# Side-chain changes in an antibody Fv against a Cuscuta epithymum papain-like domain

A helical phenylalanine stands out in this site, beside a serine-rich loop and near a spread of acidic side chains. The target is the peptidase C1A papain C-terminal domain-containing protein of Cuscuta epithymum, possibly a single domain of it. All structures and effects on binding described here are computed predictions, not measurements.

Target sequence: MHDAGSCWAFSAVAAVETLLWLKINHRLVNLSEQVILNCGVAFSSSGCTGDQFSVAFDVVQQIGIPSDEFFPYLGGSKGSCDLKTIAAVGYKIGGYTEIQGSPRERAVLDVVRNQPVSVSINGGTHNFQHYKGDIFDDPSCSASPEDQNHGVTIVGFGTSNNGKKYWKVKNSWGKTWGEDGYMRIARDQGRCGIATEAYYPNGPI

Starting Fv: VH: EVQLLESGGDLIQPGGSLRLSCAASGVTIVRKNMSWVRQAPGKGLEWVSIIDYSSSTYYADSVKGRFTISRDNSKNTLYLQMHSLRAEDTAVYYCARIFASDKNRVWGKGTTVTVSS VL: DIVMTQSPSFLSASVGDRVTITCRASQGLDLQLAWYQQKPGKAPKLLIQAALFLASGVPSRFSGSGSGTEFTLTISSLQPEDFATYYCQQTYSRRATFGQGTKVEIK

Co-folded model of the target and the binder:
């Protein structure tokens, strides 16, 4: 498990990597989460606070994000923000959008049809942390805004054979967690507060 | 597009009470840091209050104990409840999202509070 | 609270001049400082964020520099629409205080 400060960086990077893949001839580029950790202080107040997705996307938009070969992940440790090197080799996005609308999960669905969406979630419950498979639908997973403590990426959606709607979520806890590093979670139920806070990056790159 | 629209400014006598509202669109104010800033006629900008992502509240010393910041997440609206108003509180009051960047660092147009007998 | 001190408080200049405004903080801010432009009757407009980064739509004649406790806003060639009041604001703490402002007037 990456530390709490890095999970939003991994979610934002996954969304940008996918945007690059969709827009630049389906090239897979591994981007540096470490640059978001190093440079995010420029766009935040004096601590880890709300708006962490907006801070992550601000770094990509304003500074740039290079491949992880240039700035490998340091296991959660913060490094220096080398603006000149990053600007020389980094990719930028044109902006980002916080998804609005009611019902919120429907608004998220409309975007997920075309690209992944970074979301906050309550990932702090025992059952979430020990998730092994199937559609997660634990009603004890609080949807309260105060309990949004983790960042993940919605990469798809579907309906099971028995009619249960779900989101497909990419986590950052490695392939041994869940379904090969992914989760299916109940859709249109507000489970774990999914979709309460949702962002996607905009082109051009 | 993020927009913030203040309302509730009025002419009021010293000692009176007033509640300002800030309707937000293009941003969900739950889990955001939202601020009030004021500007007295002919004077500079003065930070007044913030409600942070966890709903903790902070106030400038000049208004502490008299003003209360709050939000209604279901209405996506920020409030500033003002009591015991003084002539020195006369100002344009701005709702602002200070701890965001670029297009998301947005100020409202302001609402005018005049405290005068 | 973090005290923000701008200098000068008032500046008289001609179109085409290079204008420099400084902002000093009572403690280190890293890069957590913004510059705003305000014209009479209008809300402040963001010019520079994170001390260095030009906001979208802001002309390239505006630039920001500095870190820590000393920050500078520069207008490389003053234009008629740049006559306004300029404010710095620290965003290092939730109590995001402003400098007293610098009024730039036409000579």

The prefixes H: and L: mark the heavy and light chains, and unprefixed residues belong to the target. Numbering is sequential along each chain and follows no antibody scheme. Initially, CDR-L2 covers Phe43, CDR-H1 reaches Glu98 and Glu197, and CDR-H3 meets Asp51 and Asp58. Each mutant is built on and compared with the working design, the best so far.

## H:Y53G/H:S101R/L:R94P

This mutant ranks lower. In CDR-H2, glycine replaces ring packing against Thr49 and Gly50 with a backbone hydrogen bond. H:Arg101 in CDR-H3 turns a hydrogen bond to Asp58 into a salt bridge, and L:Pro94 in CDR-L3 reaches Gly47 and Cys48. These gains may not repay the lost ring and added backbone flexibility.

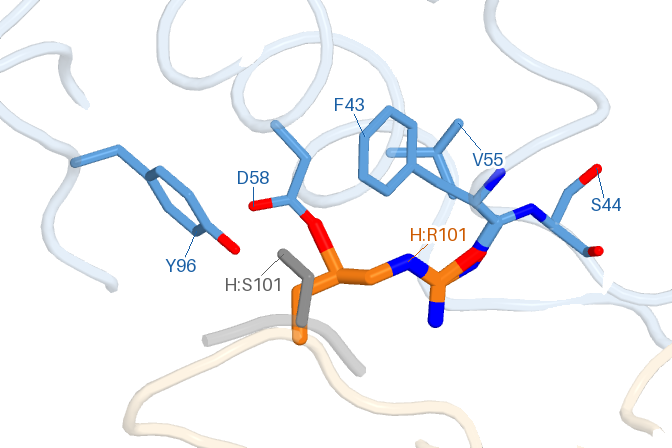
H:S101R near Phe43, Asp58 and Tyr96, with the old side chain gray, the new one orange and target residues blue. These views use one predicted model apiece and draw its polar contacts as dashes; the text counts only contacts that most of the models share.

## H:G26N/H:R31E/H:K32R

These CDR-H1 changes are predicted to be strongly deleterious. Previously, H:Gly26 grazed Gln100, H:Arg31 lay against Pro145 and Gln148, and H:Lys32 paired with Glu98 and Glu197. The mutant cannot be placed reliably, so repulsion of H:Glu31 by this acidic surface is only a conjecture.

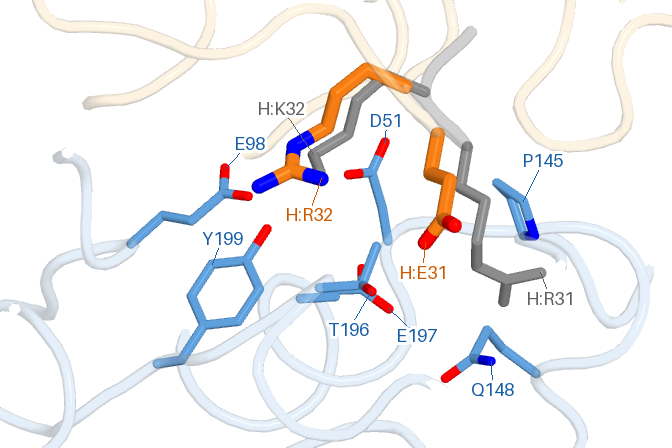
H:R31E/H:K32R laid onto the earlier design's pose, near Glu98, Gln148 and Glu197.

## H:R31N/H:D102V/L:Y92D

The combination is predicted to be neutral and is not kept. H:Asn31 gives up arginine's packing but hydrogen-bonds to the Pro145 backbone, while L:Asp92 in CDR-L3 loses Ser46. Hydrogen bonds from H:Thr28 to Glu98 and H:Ser101 to Asp58 vanish, as does the H:Lys32–Glu98 salt bridge. H:Val102 in CDR-H3 may compensate by settling against Phe43 and Asp58.

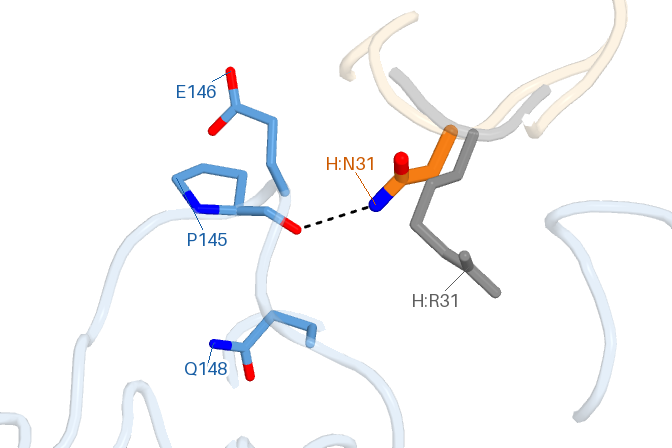
H:R31N near Pro145, Glu146 and Gln148, with the old binder laid onto the new pose.

## L:Q32A/L:L54S

This pair ranks higher and becomes the working design. In CDR-L1, L:Gln32 contacted Val41, Ser44 and Ser45, whereas alanine only brushes Val41. In CDR-L2, serine drops a marginal contact with Gln62. The smaller side chains may let the Fv reseat: H:Phe99 gains Ser44 and L:Leu31 gains Leu83, although the H:Arg97–Asp51 salt bridge is lost.

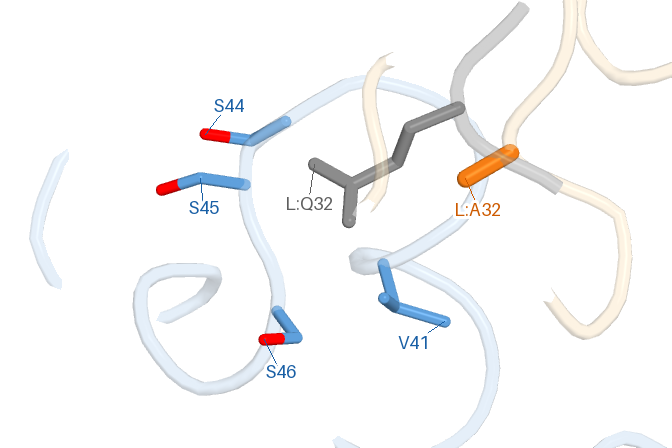
L:Q32A beside Val41, Ser44, Ser45 and Ser46.

## H:N33D/H:D102N/L:Y92S

The mutant is predicted to bind worse. H:Asp33 in CDR-H1 and H:Asn102 make only glancing contacts, while L:Ser92 loses tyrosine's packing and backbone hydrogen bonding at Ser46. CDR-H1 also releases Glu98, and little replaces these losses.

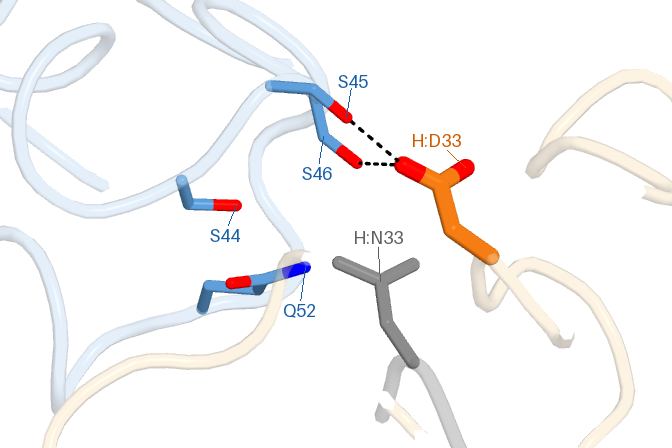
H:N33D near Ser44, Ser46 and Gln52.

## L:L31G/L:A32P

Together, these CDR-L1 changes rank lower. Glycine removes the hydrophobic contact of L:Leu31 with Leu83, while proline comes to rest against Ala42. Both can alter backbone geometry, which may outweigh the restored H:Arg97–Asp51 salt bridge.

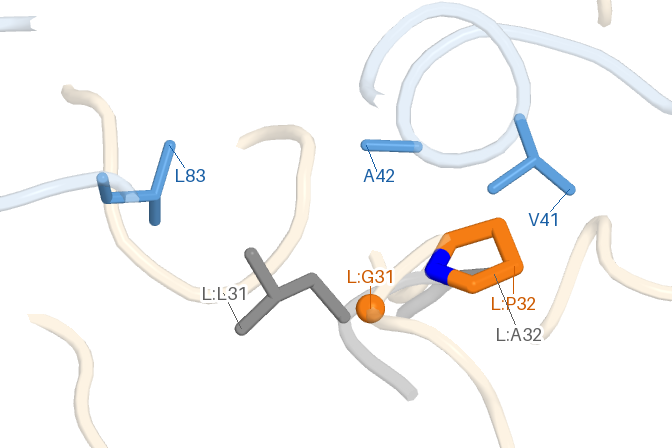
L:L31G/L:A32P near Val41, Ala42 and Leu83.

## L:Q49K/L:S54T

A deleterious effect is predicted. Framework residue L:Gln49 only skimmed Phe43 and Gln62; lysine lies against both and pairs with Asp58. However, H:Ser101 loses its hydrogen bond to Asp58, suggesting competition for that carboxylate, and H:Thr28 releases Glu98. L:Thr54, like serine, makes no lasting contact.

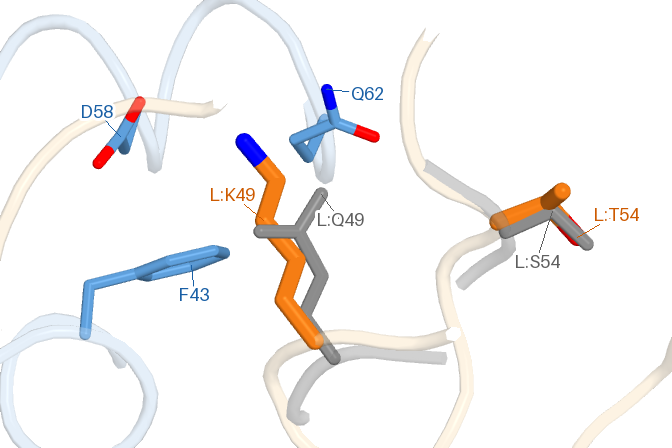
L:Q49K/L:S54T with Phe43, Asp58 and Gln62.

## H:Y53F/L:S54A

This mutant ranks about level with the working design, which is retained. The ring at H:53 shifts from Cys48 and Asp51 to Thr49 and Gly50, and L:54 stays off the target. Neither hydroxyl appears important.

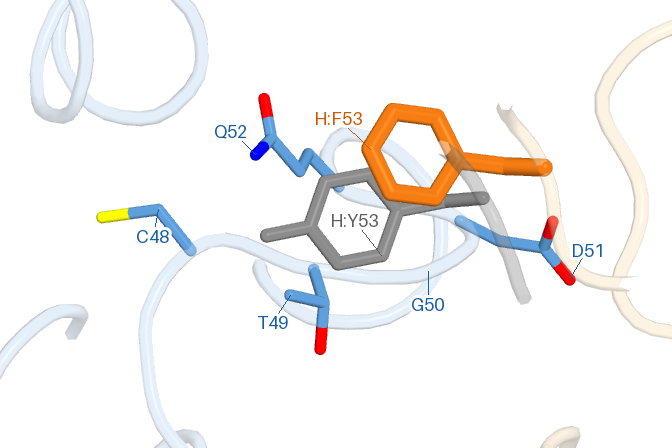
H:Y53F along the loop from Cys48 to Gln52.

## H:Y53K/H:D102T

Binding is predicted to be far worse. H:Lys53 leaves tyrosine's Cys48 and Asp51 contacts for Thr49 and Gly50, finding no acidic partner, and H:Thr102 grazes Asp58 and Gln62. CDR-H1 loses Glu98, and H:Ser101 its bond to Asp58. The neutral H:R31N/H:D102V/L:Y92D mutant shares those losses, so they alone cannot explain the size of the drop.

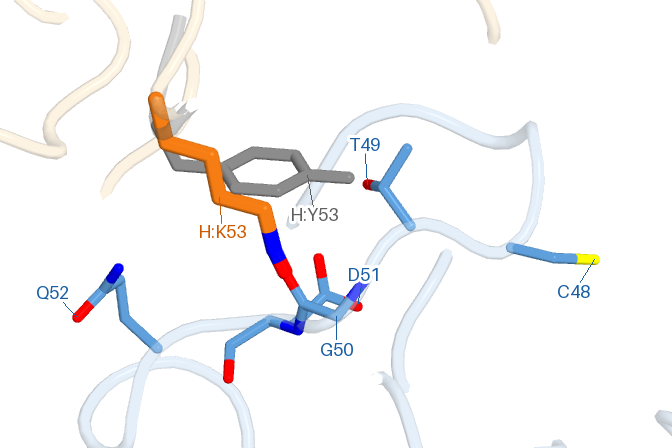
H:Y53K near Thr49, Gly50 and Asp51.

## H:T28E/H:Y53R

These changes are predicted to be beneficial and are carried forward. In CDR-H1, H:Glu28 exchanges threonine's hydrogen bond to Glu98 for a salt bridge with Arg104. H:Arg53 lies along Gln52 and takes over Glu197 from H:Lys32. Both new residues meet an opposite charge, a plausible source of the gain. Arginine's long reach and broad guanidinium may allow a pairing that lysine did not make.

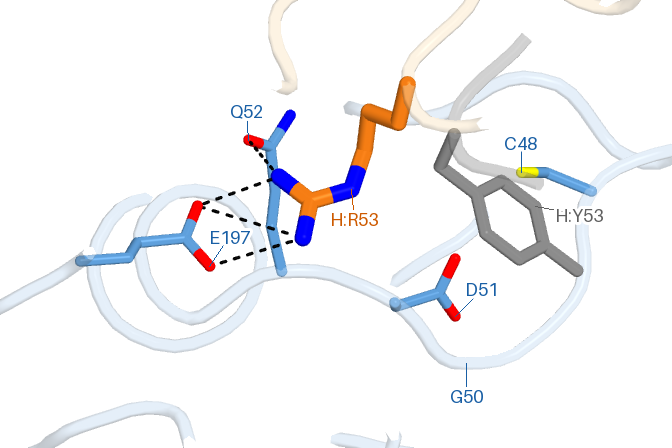
H:Y53R near Asp51, Gln52 and Glu197.

## H:S101G/L:A32V

The pair ranks lower. Glycine removes the hydroxyl through which H:Ser101 bonds to Asp58 and Tyr96. L:Val32 fits more fully against Val41 and Ala42 than alanine, but L:Tyr92 loses Val41, so the extra bulk may simply displace a neighbor.

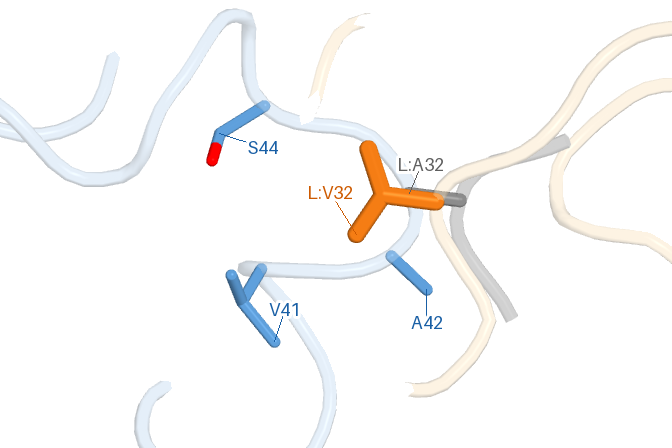
L:A32V beside Val41, Ala42 and Ser44.

## H:G26R/L:F53W

This mutant is predicted to bind worse. H:Arg26 finds no stable partner where glycine skirted Gln100. In CDR-L2, tryptophan keeps phenylalanine's Ile63 contact but trades Gln62 for Leu83. These modest differences do not clearly explain the result.

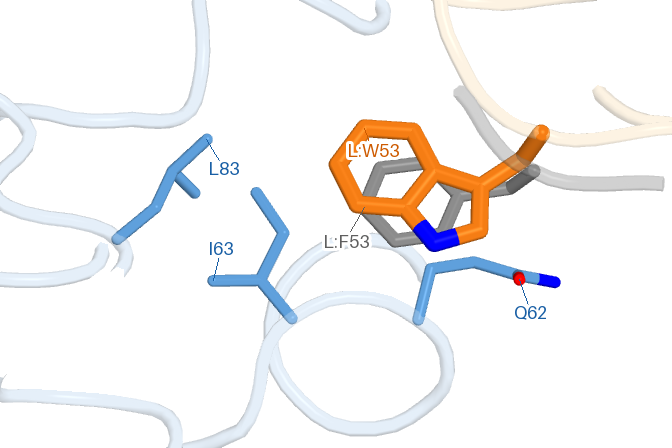
L:F53W among Gln62, Ile63 and Leu83.

## L:A32V/L:Y92D

The changes are predicted to be deleterious. Valine now meets Ser45 instead of Val41 and Ala42. L:Asp92 only brushes Ser45, forfeiting tyrosine's contact with Val41 and backbone bonding to Ser46. Unlike the earlier neutral mutant containing L:Y92D, this one lacks the possible compensation from H:Val102.

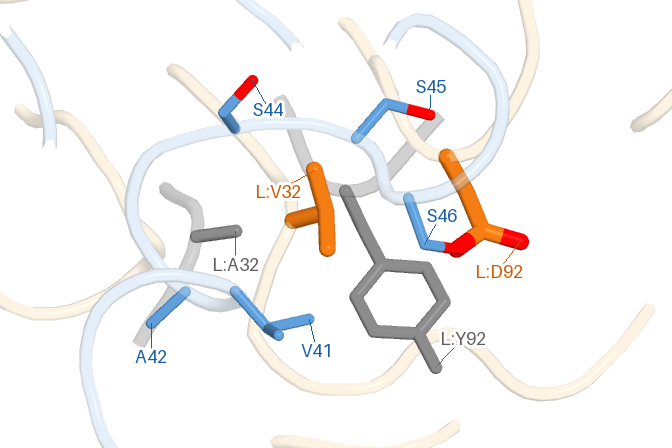
L:A32V/L:Y92D near Val41, Ser45 and Ser46.

## H:E28M/H:F99Q/L:L31F

This combination ranks lower. Methionine cannot keep the Arg104 salt bridge, glutamine loosens the CDR-H3 contact with Ser45, and L:Phe31 retains Leu83 but loses Ala42. Any of these could contribute.

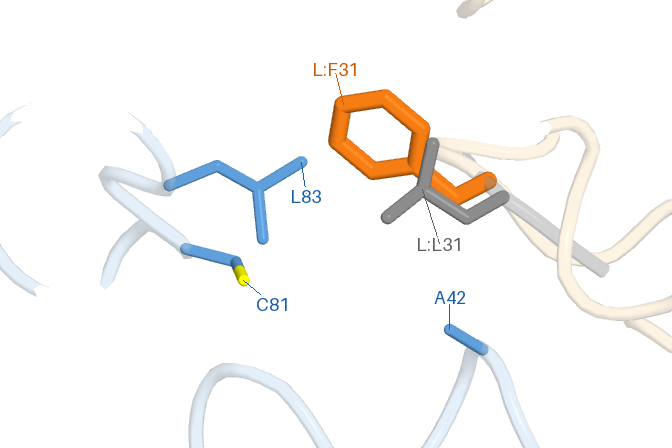
L:L31F near Ala42, Cys81 and Leu83.

## H:G26S/H:R53Y

Worse binding is predicted. H:Ser26 loses glycine's faint contact with Gln100. The restored tyrosine lies against Asp51 and Gln52 but forms no salt bridge with Glu197, which is the likelier cost.

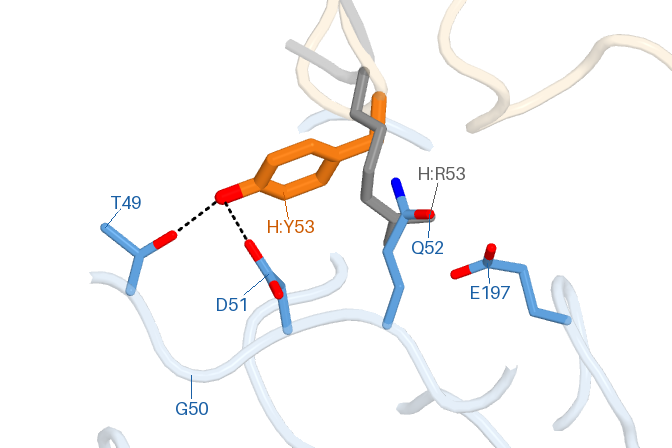
H:R53Y near Asp51, Gln52 and Glu197.

## H:R53Y/L:Y92S

This mutant ranks below the working design. H:Tyr53 moves to Thr49 and Gly50, again abandoning Glu197, and L:Ser92 loses Val41 and Ser46. A new hydrogen bond from H:Asn33 to Asp51 apparently does not compensate.

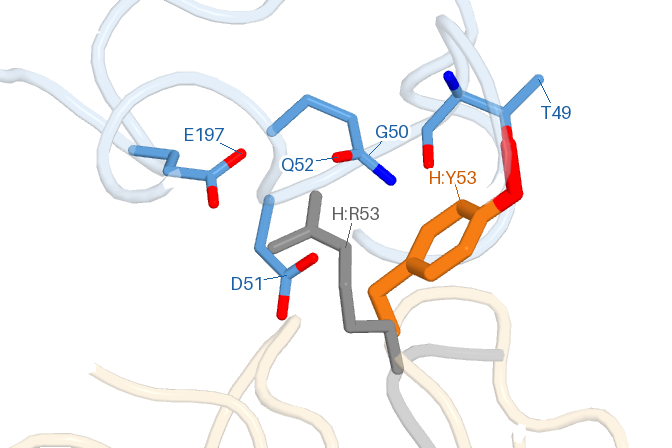
H:R53Y with Thr49, Gly50 and Glu197.

## H:R31M/H:N33E/L:F53L

The mutant is predicted to bind better and is adopted. H:Met31 gives up arginine's backbone hydrogen bonds and Glu197 salt bridge, instead lying across Gln148, Thr196 and Glu197. H:Glu33 hydrogen-bonds to Gln52, which asparagine only grazed, and L:Leu53 keeps Gln62 but loses Ile63. With H:Arg53 already pairing with Glu197, a flexible nonpolar side chain may suit H:31, though the individual effects are unresolved.

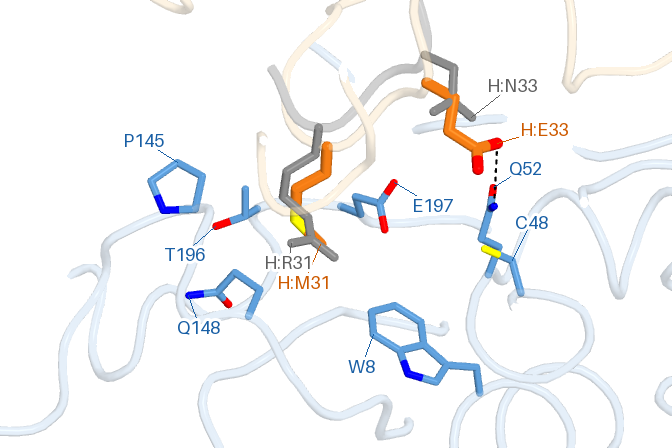
H:R31M/H:N33E near Gln52, Gln148, Thr196 and Glu197.

## Final design and site preferences

The best design overall carries H:T28E/H:R31M/H:N33E/H:Y53R/L:Q32A/L:F53L/L:L54S. It ranks far higher than the starting Fv, and its interface is predicted with confidence.

Final Fv: VH: EVQLLESGGDLIQPGGSLRLSCAASGVEIVMKEMSWVRQAPGKGLEWVSIIDRSSSTYYADSVKGRFTISRDNSKNTLYLQMHSLRAEDTAVYYCARIFASDKNRVWGKGTTVTVSS VL: DIVMTQSPSFLSASVGDRVTITCRASQGLDLALAWYQQKPGKAPKLLIQAALLSASGVPSRFSGSGSGTEFTLTISSLQPEDFATYYCQQTYSRRATFGQGTKVEIK

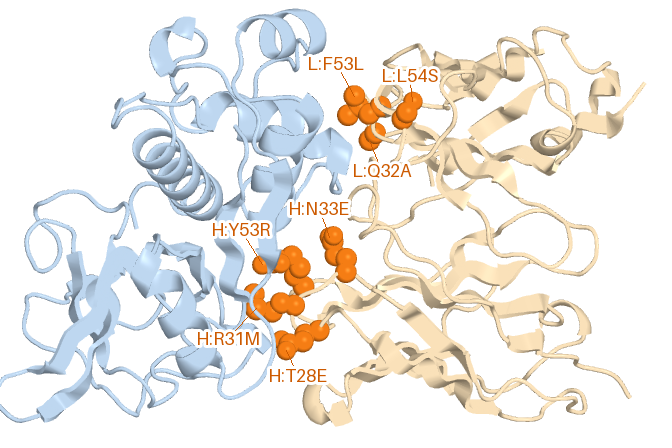
The final complex, with the target pale blue, the binder pale orange and side chains that differ from the start as orange spheres.

Because changes always come in groups, preferences at single positions are inferences. On the heavy chain, the predictions favor matched charges: glutamate at H:28 for Arg104, despite nearby Glu98; lysine at H:32 for Glu98; and arginine at H:53 for Glu197. They also favor methionine at H:31 across Gln148 and Thr196, glutamate at H:33 accepting a hydrogen bond from Gln52, an aromatic ring at H:99 against Ser44 and Ser45, and a small hydroxyl at H:101 for Asp58.

On the light chain, they favor leucine at L:31 against Leu83, small alanine at L:32, and tyrosine at L:92 against Val41 and Ser46. Leucine suffices at L:53 beside Gln62, and L:Asp30 pairs with Lys78.

The predictions disfavor mutants that replace H:Gly26, put proline or valine at L:32, or strip the side chain from L:31, H:53 or H:101. They also argue against adding positive charge merely because the site is acidic: mutants with H:Lys53, H:Arg101 or L:Lys49 all rank lower, even when a new salt bridge forms.